# A nanobody against a Saccharothrix carrier domain

The target was a carrier domain-containing protein from an unclassified Saccharothrix.

Target sequence: MSTDPDIEHEIRKIIEVDLRWPVSQGELTSATKLGQDGLNLDSVMIIEFGIRVEQRFQTQFSDEEILGLADRTVGETAEYLRQRLADRS

Starting nanobody, numbered sequentially along the chain: QVQLVESGGGLVQPGGSLRLSCAASGSTFSRKVIGWYRQAPGEQRESVASMFRGGMTHYADSVKGRFTISRDNAKNTVALQMNSLKPEDTAVYYCHAIILYSDGLEHYWGQGTQVTVSS

Computed backbone of the complex, before any changes:
């Protein structure tokens, strides 16, 4: 797909455009958590986020991996994706 | 096209049990993300139980050990067995599915079924 900055950019697009999640200007950074103490995506939105990431990056998460996204930041999610895509044969 | 229809709600005493059922038409529940959500008056909708595409289940902490989600692919239904019901379980319960399409996804919700737990 792309470099790490491009992956993070696509994740931000998913949050802002696909999920239409309200984000204050300047408050969506690499350190922003997806779940509690950050964007506060609930379980429905975490599931949708995960599925949209699968579609955007043409990969497939396990059920456990999708649930685990709630505990990650934007940057951690991007790094996880980069490593996953690099390991794909 | 896709329709979800819930049944099984009603009035029950604390400690009692109910079984909610959700039937789908226009699509199957096999390998979809399906779940049950609830909303009490004045509150936001919350996840109660979900079954993911691989069959993994997730439950809200408040219902663990009391509620069980299951899927019957032959009948194309999903059920929520609710045991040891408490007054705080009183809410409208909604069946939910996420269905993937080639260029996106769609959320489908049933109309809801009322569960009232009262002494």
């Amino acid at each position: 797909m792309s470099t790490d900055p491009d992956i993070e950019h696509e994740i931000r697009k998913i949050i802002e455009v696909d999920l239409r999640w309200p984000v204050s200007q300047g408050e969506l950074t690499s350190a922003t958590k997806l779940g509690q103490d950050g964007l506060n995506l609930d379980s429905v939105m975490i599931i949708e986020f995960g599925i949209r990431v699968e579609q955007r990056f043409q990969t497939q998460f396990s059920d456990e991996e999708i649930l685990g996204l709630a505990d990650r930041t934007v940057g951690e999610t991007a790094e996880y994706l980069r490593q996953r895509l690099a390991d794909r044969s | 096209q896709v329709q979800l229809v819930e049944s099984g709600g009603g009035l029950v005493q604390p400690g009692g049990s109910l079984r909610l059922s959700c039937a789908a038409s226009g699509s199957t529940f096999s390998r979809k993300v399906i779940g049950w959500y609830r909303q009490a008056p004045g509150e936001q909708r919350e996840s109660v139980a979900s079954m993911f595409r691989g069959g993994m289940t997730h439950y809200a902490d408040s219902v663990k050990g009391r509620f069980t989600i299951s899927r019957d692919n032959a009948k194309n239904t999903v059920a929520l067995q609710m045991n040891s019901l408490k007054p705080e379980d009183t809410a409208v319960y909604y069946c939910h599915a996420i269905i993937l399409y080639s260029d996106g996804l769609e959320h489908y919700w049933g109309q809801g079924t009322q569960v009232t737990v009262s002494s």

All structures and binding outcomes here were predicted by computation, and none was measured.

## CDR2 and the surface around target Asp63

The first mutant, Phe52→Tyr/Met56→Asn, scored about level with the starting design, which remained the baseline. Tyr52 kept the phenylalanine's contacts with target Ile47, Asp63 and Leu67, though not Ile66. Met56 had lain along target Asp63, Glu64 and Leu67, with a backbone hydrogen bond to Asp63, whereas the shorter, polar Asn56 only rested against Asp63. The contacts did not explain why these losses cost so little.

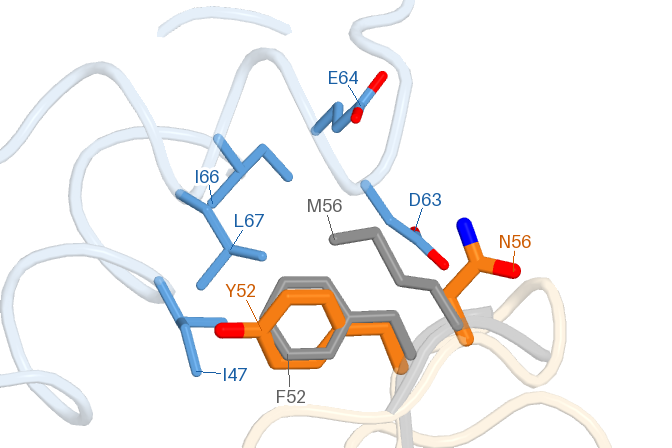
Phe52→Tyr/Met56→Asn beside target Ile47, Asp63, Glu64, Ile66 and Leu67, with old side chains in gray, new ones in orange and target residues in blue. The close-ups each come from a single predicted structure, whose polar contacts are dashed; the text goes by what most predictions agree on, which may be fewer bonds.

Gly55→Ile/Tyr101→Lys scored below the baseline. Gly55 had grazed target Asp63, and Tyr101 in CDR3 had made a backbone hydrogen bond to target Gln55. The mutant could not be placed reliably on the target. A branched isoleucine may have strained a turn that suited glycine, but the lysine could also have been responsible.

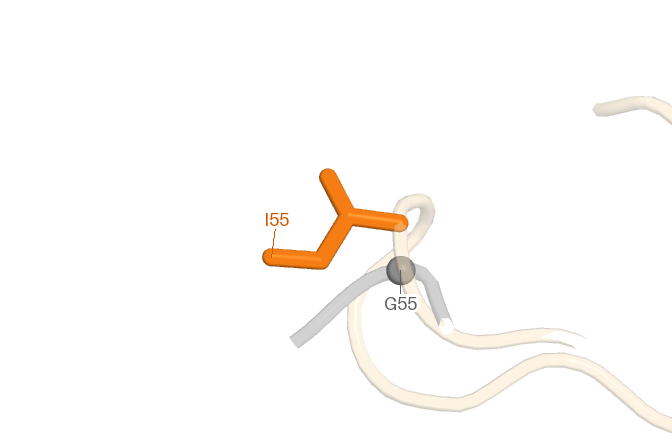
Gly55→Ile laid onto the earlier design's pose, with no target residue near enough to draw.

Phe52→Trp/Ile98→Val also scored below the baseline, and its placement was uncertain. Phe52 had covered target Ile47, Asp63, Ile66 and Leu67, a mostly hydrophobic patch where tryptophan may have been too bulky. Ile98 had only brushed target Ile47 and Ile51, and valine offered still less reach.

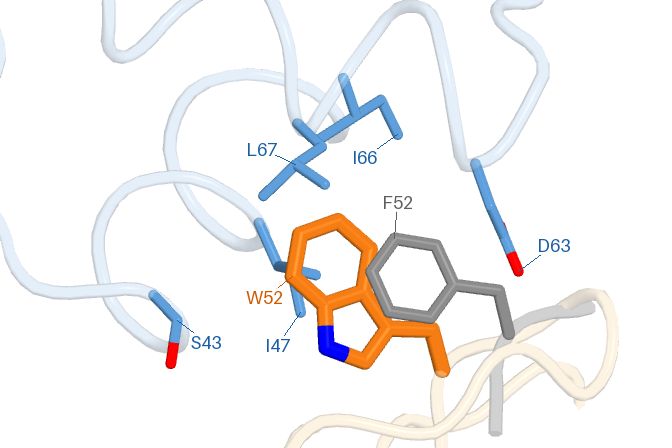
Phe52→Trp with target Ser43, Ile47, Asp63, Ile66 and Leu67.

## The target helix bearing Ile47 and Ile51

With Val33→Ala/Ile98→Leu, the nanobody scored far above the baseline. Ala33 in CDR1 still touched target Ile47, as valine had, while Leu98 in CDR3 settled against target Ile47 and Glu48 in place of isoleucine's glancing contacts. The binder's Ser47 now met target Asp42, its Ser50 hydrogen-bonded to target Ser43, and its Arg53 reached target Ile51, although Tyr101 lost its bond to target Gln55.

A smaller residue at 33 and a side chain branching farther from the backbone at 98 plausibly let the helix seat more snugly, but neither swap was tested alone. Both were carried forward in the new baseline.

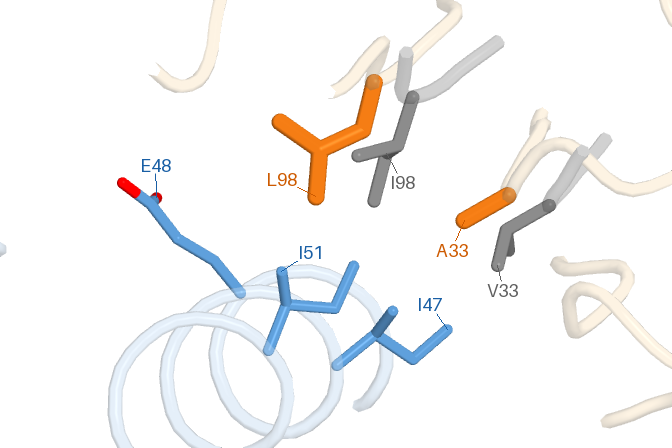
Val33→Ala/Ile98→Leu against target Ile47, Glu48 and Ile51.

His58→Phe/Leu105→Ser scored below this baseline. Phe58 in CDR2 kept the histidine's contact with target Ser43 but lost Leu67. Leu105 in CDR3 had rested across target Glu48, Ile51 and Arg52, and serine instead hydrogen-bonded to the two charged residues. Those probably exposed bonds may have been a poor trade for covering Ile51 and the nonpolar stems of its neighbors.

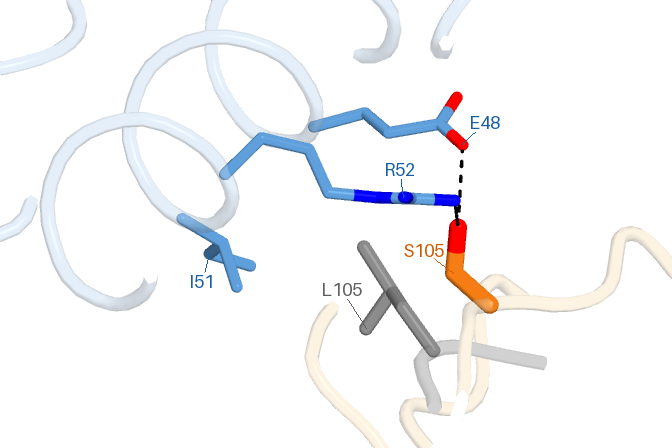
Leu105→Ser with target Glu48, Ile51 and Arg52.

Arg53→His/Leu98→Met scored far below the baseline. Arg53 in CDR2 had leaned on target Ile51 and formed a salt bridge with Glu54, while the shorter, mostly neutral histidine held no lasting contact. Met98 preserved leucine's contacts with target Ile47 and Glu48. That made the missing arginine the likelier cause, though the binder's Ser47 and Ser50 also lost their target contacts.

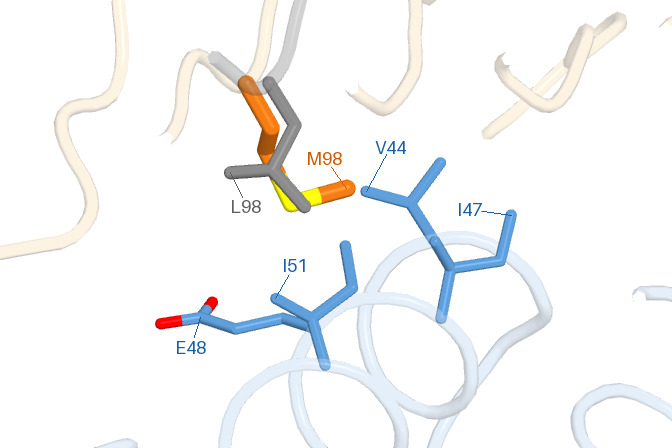
Leu98→Met with target Val44, Ile47, Glu48 and Ile51.

The pair Phe52→Leu/Leu98→Val likewise scored far below the baseline. Leu52 reached the same target residues as phenylalanine, though presumably with less surface. Val98 withdrew from target Ile47 and Glu48 and only skimmed Ile51, much like the original isoleucine. This suggested that a side chain branching close to the backbone filled that space poorly.

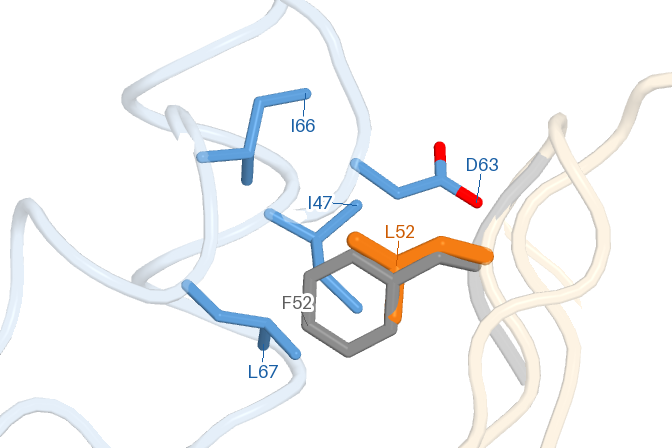
Phe52→Leu with target Ile47, Asp63, Ile66 and Leu67.

## The nonpolar side chains of CDR2 and CDR3

Phe52→Leu/Leu105→Gln scored far below the baseline, with no dependable binding geometry. The swaps removed the ring over target Ile47, Ile66 and Leu67 and put a polar amide where leucine had covered target Ile51. Thinning both hydrophobic contacts together may have left too little to hold the loops in place.

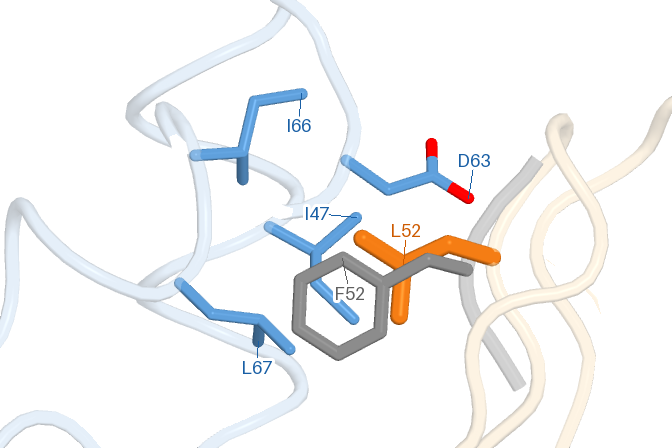
Phe52→Leu beside target Ile47, Asp63, Ile66 and Leu67.

For His58→Tyr/Leu100→Phe, the score fell far below the baseline. Tyr58, like Phe58 earlier, touched target Ser43 but not Leu67. Leu100 had spanned target Ile51 and Gln55, while phenylalanine met only Ile51. The binder's Leu98 also came off target Ile47, and its Arg53 left target Ile51 for bonds to Asp63 and the Phe61 backbone. The larger side chains seemed to have shifted the interface instead of filling it.

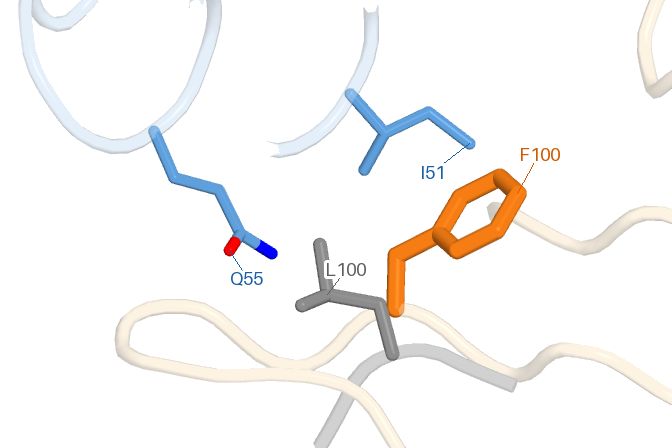
Leu100→Phe with target Ile51 and Gln55.

Phe52→Arg/Leu100→Phe scored far below the baseline and yielded no trustworthy model of the complex. Target Asp63 was nearby as a possible partner for arginine, but the rest of Phe52's patch was nonpolar, and burying a charge there would be expected to be costly. The repeated Phe100 swap may have contributed.

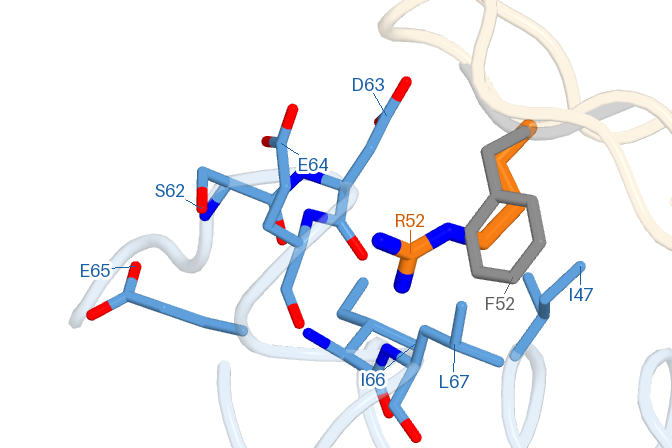
Phe52→Arg laid onto the earlier design's pose, with target Ile47, Asp63, Ile66 and Leu67 among the residues drawn.

Phe52→Tyr/His58→Phe came in with a score below the baseline. Tyr52 hydrogen-bonded to target Ser43 and lay against Val44, keeping Ile47 and Leu67 but leaving Asp63 and Ile66. Phe58 again lost target Leu67, and the binder's Ser50 lost its bond to target Ser43. Since tyrosine had been tolerated in the first mutant, suspicion fell more on Phe58, although the partner swap and baseline both differed.

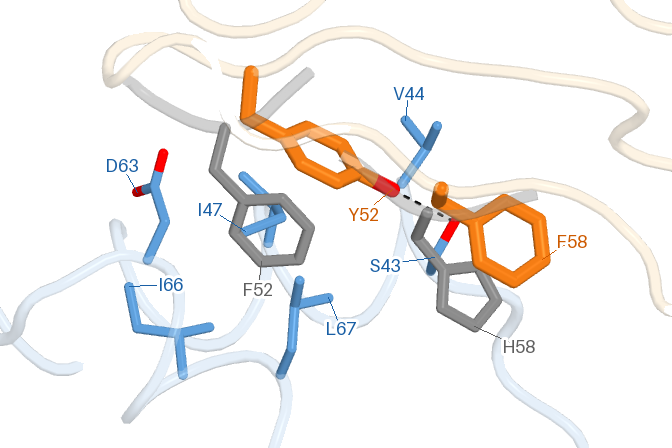
Phe52→Tyr/His58→Phe with target Ser43, Val44, Ile47, Asp63, Ile66 and Leu67.

Leu98→Trp/Leu100→Phe scored far below the baseline, and the prediction did not settle on a credible arrangement. The two leucines had lined the target helix at Ile47, Glu48, Ile51 and Gln55. Large, rigid rings in their place probably crowded that surface.

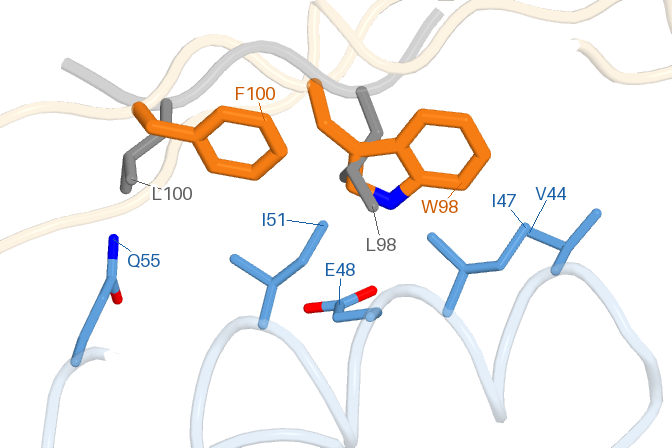
Leu98→Trp/Leu100→Phe with target Val44, Ile47, Glu48, Ile51 and Gln55.

## The CDR2 turn and neighboring CDR1

Gly55→Lys/Met56→Ser scored far below the baseline. Gly55's backbone had been hydrogen-bonded to target Asp63, but Lys55 made no persistent contact, despite the acidic surface nearby. Ser56 hydrogen-bonded to target Asp63 while giving up methionine's reach to Glu64 and Leu67, and the binder's Gly54 lost its own bond to Asp63. Shortening residue 56 had been tolerated with asparagine, so a disturbed glycine turn seemed the better explanation.

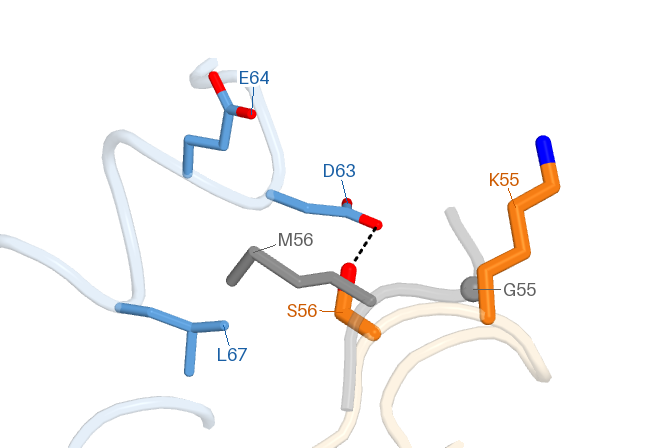
Gly55→Lys/Met56→Ser with target Asp63, Glu64 and Leu67.

Gly54→Leu/Leu105→His also scored far below the baseline, and its position on the target was unresolved. Gly54 had offered a backbone hydrogen bond to target Asp63, from a turn that may have had no room for leucine. Histidine meanwhile put a polar ring where Leu105 had covered target Glu48, Ile51 and Arg52. Either swap could have accounted for the drop.

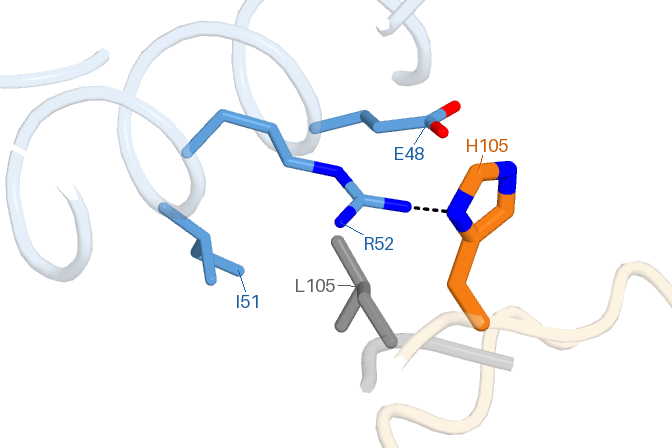
Leu105→His with target Glu48, Ile51 and Arg52.

Arg31→Ile/Lys32→Arg scored above the baseline. Neither original CDR1 residue had made a lasting target contact, and Ile31 made none either. Arg32, however, lay against target Ile51 and formed a salt bridge with Asp63, a natural use of a long nonpolar stem ending in a broad charged group. The binder's Ala33 moved from target Ile47 to Val44, its Phe52 shifted from target Ile66 toward Ser43 and Val44, and its Ser50 lost the bond to target Ser43.

The contacts pointed to Arg32, but an indirect effect of Ile31 could not be excluded. Both swaps were kept in the new baseline.

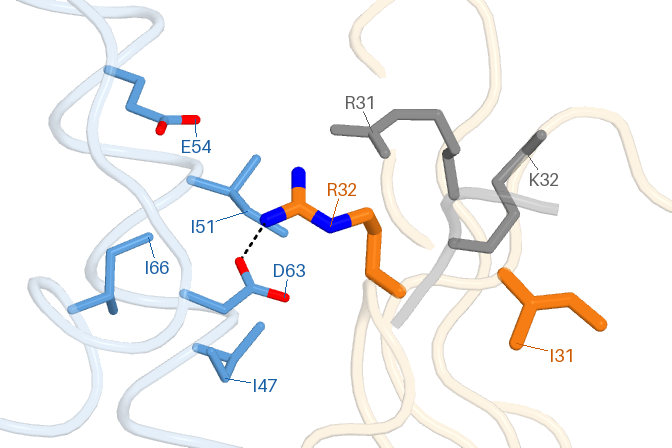
Arg31→Ile/Lys32→Arg with target Ile47, Ile51, Glu54, Asp63 and Ile66.

Arg32→Trp/Phe52→Ile scored far below that baseline. Trp32 still touched target Ile51 but could not form the salt bridge to Asp63. Ile52 kept target Ile47 and Leu67 and picked up Asp63, but left Ser43 and Val44. The binder's Ala33 lost target Val44, and its framework Tyr37 lost its hydrogen bond to target Asp42. The binder's Gly54 and Gly55 regained their bonds to target Asp63, apparently without compensating.

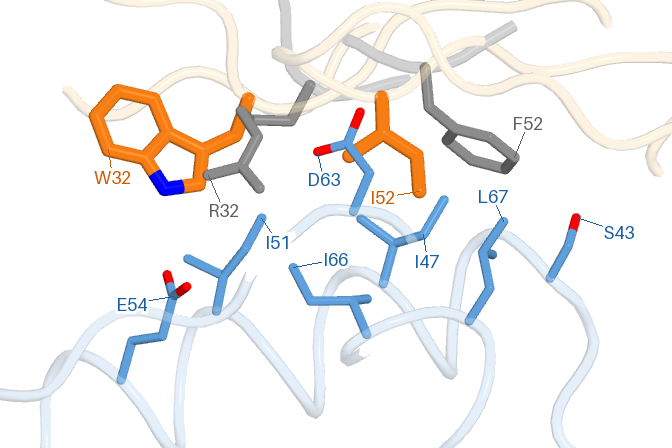
Arg32→Trp/Phe52→Ile with target Ser43, Ile47, Ile51, Glu54, Asp63, Ile66 and Leu67.

Phe52→Leu/Leu105→Val scored far below the baseline as well. Leu52 slid from target Ser43 and Val44 toward Asp63 and Ile66, and the shorter Val105 held target Ile51 and Arg52 but missed Glu48. Again the binder's Ala33 parted from target Val44 and its Tyr37 from target Asp42. Hydrophobicity alone appeared insufficient, with size and shape mattering at one or both positions.

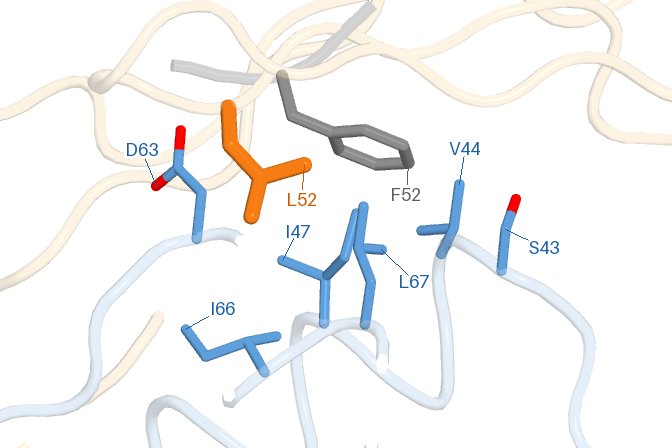
Phe52→Leu with target Ser43, Val44, Ile47, Asp63, Ile66 and Leu67.

## What the target wants from a binder

The best design overall carried Arg31→Ile/Lys32→Arg/Val33→Ala/Ile98→Leu. It scored far above the starting nanobody, and its interface was predicted with confidence.

Final sequence: QVQLVESGGGLVQPGGSLRLSCAASGSTFSIRAIGWYRQAPGEQRESVASMFRGGMTHYADSVKGRFTISRDNAKNTVALQMNSLKPEDTAVYYCHALILYSDGLEHYWGQGTQVTVSS

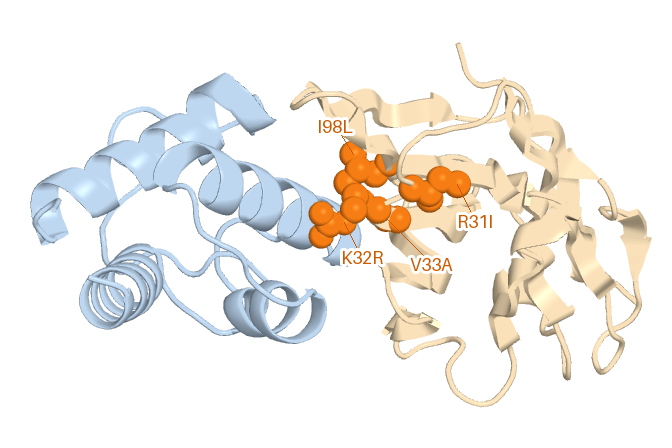
The whole final complex, with the target in pale blue, the binder in pale orange and side chains that differ from the start as orange spheres.

The predictions favored a closely fitted hydrophobic center over target Val44, Ile47, Ile51 and Leu67. On the binder, that meant phenylalanine at 52 (tyrosine was tolerated in one pairing), a small alanine at 33 together with leucine at 98, and leucine at 105 across target Glu48, Ile51 and Arg52.

Around that center, they favored polar partners for the target's acidic residues. The binder's Arg32 and Arg53 paired with target Asp63, its Tyr37 hydrogen-bonded to target Asp42, and its His107 to target Glu48. Its Met56 covered target Asp63, Glu64 and Leu67, but seemed less critical.

Because the swaps came in pairs, the cautions apply to single positions only by inference. The predictions disfavored aliphatic, charged or oversized residues at binder position 52, valine or tryptophan at 98, and shorter or polar residues at 105. Mutants also scored lower when they gave up the arginine at 32 or 53, replaced the glycine at 54 or 55, or put a larger aromatic side chain at 58 or 100.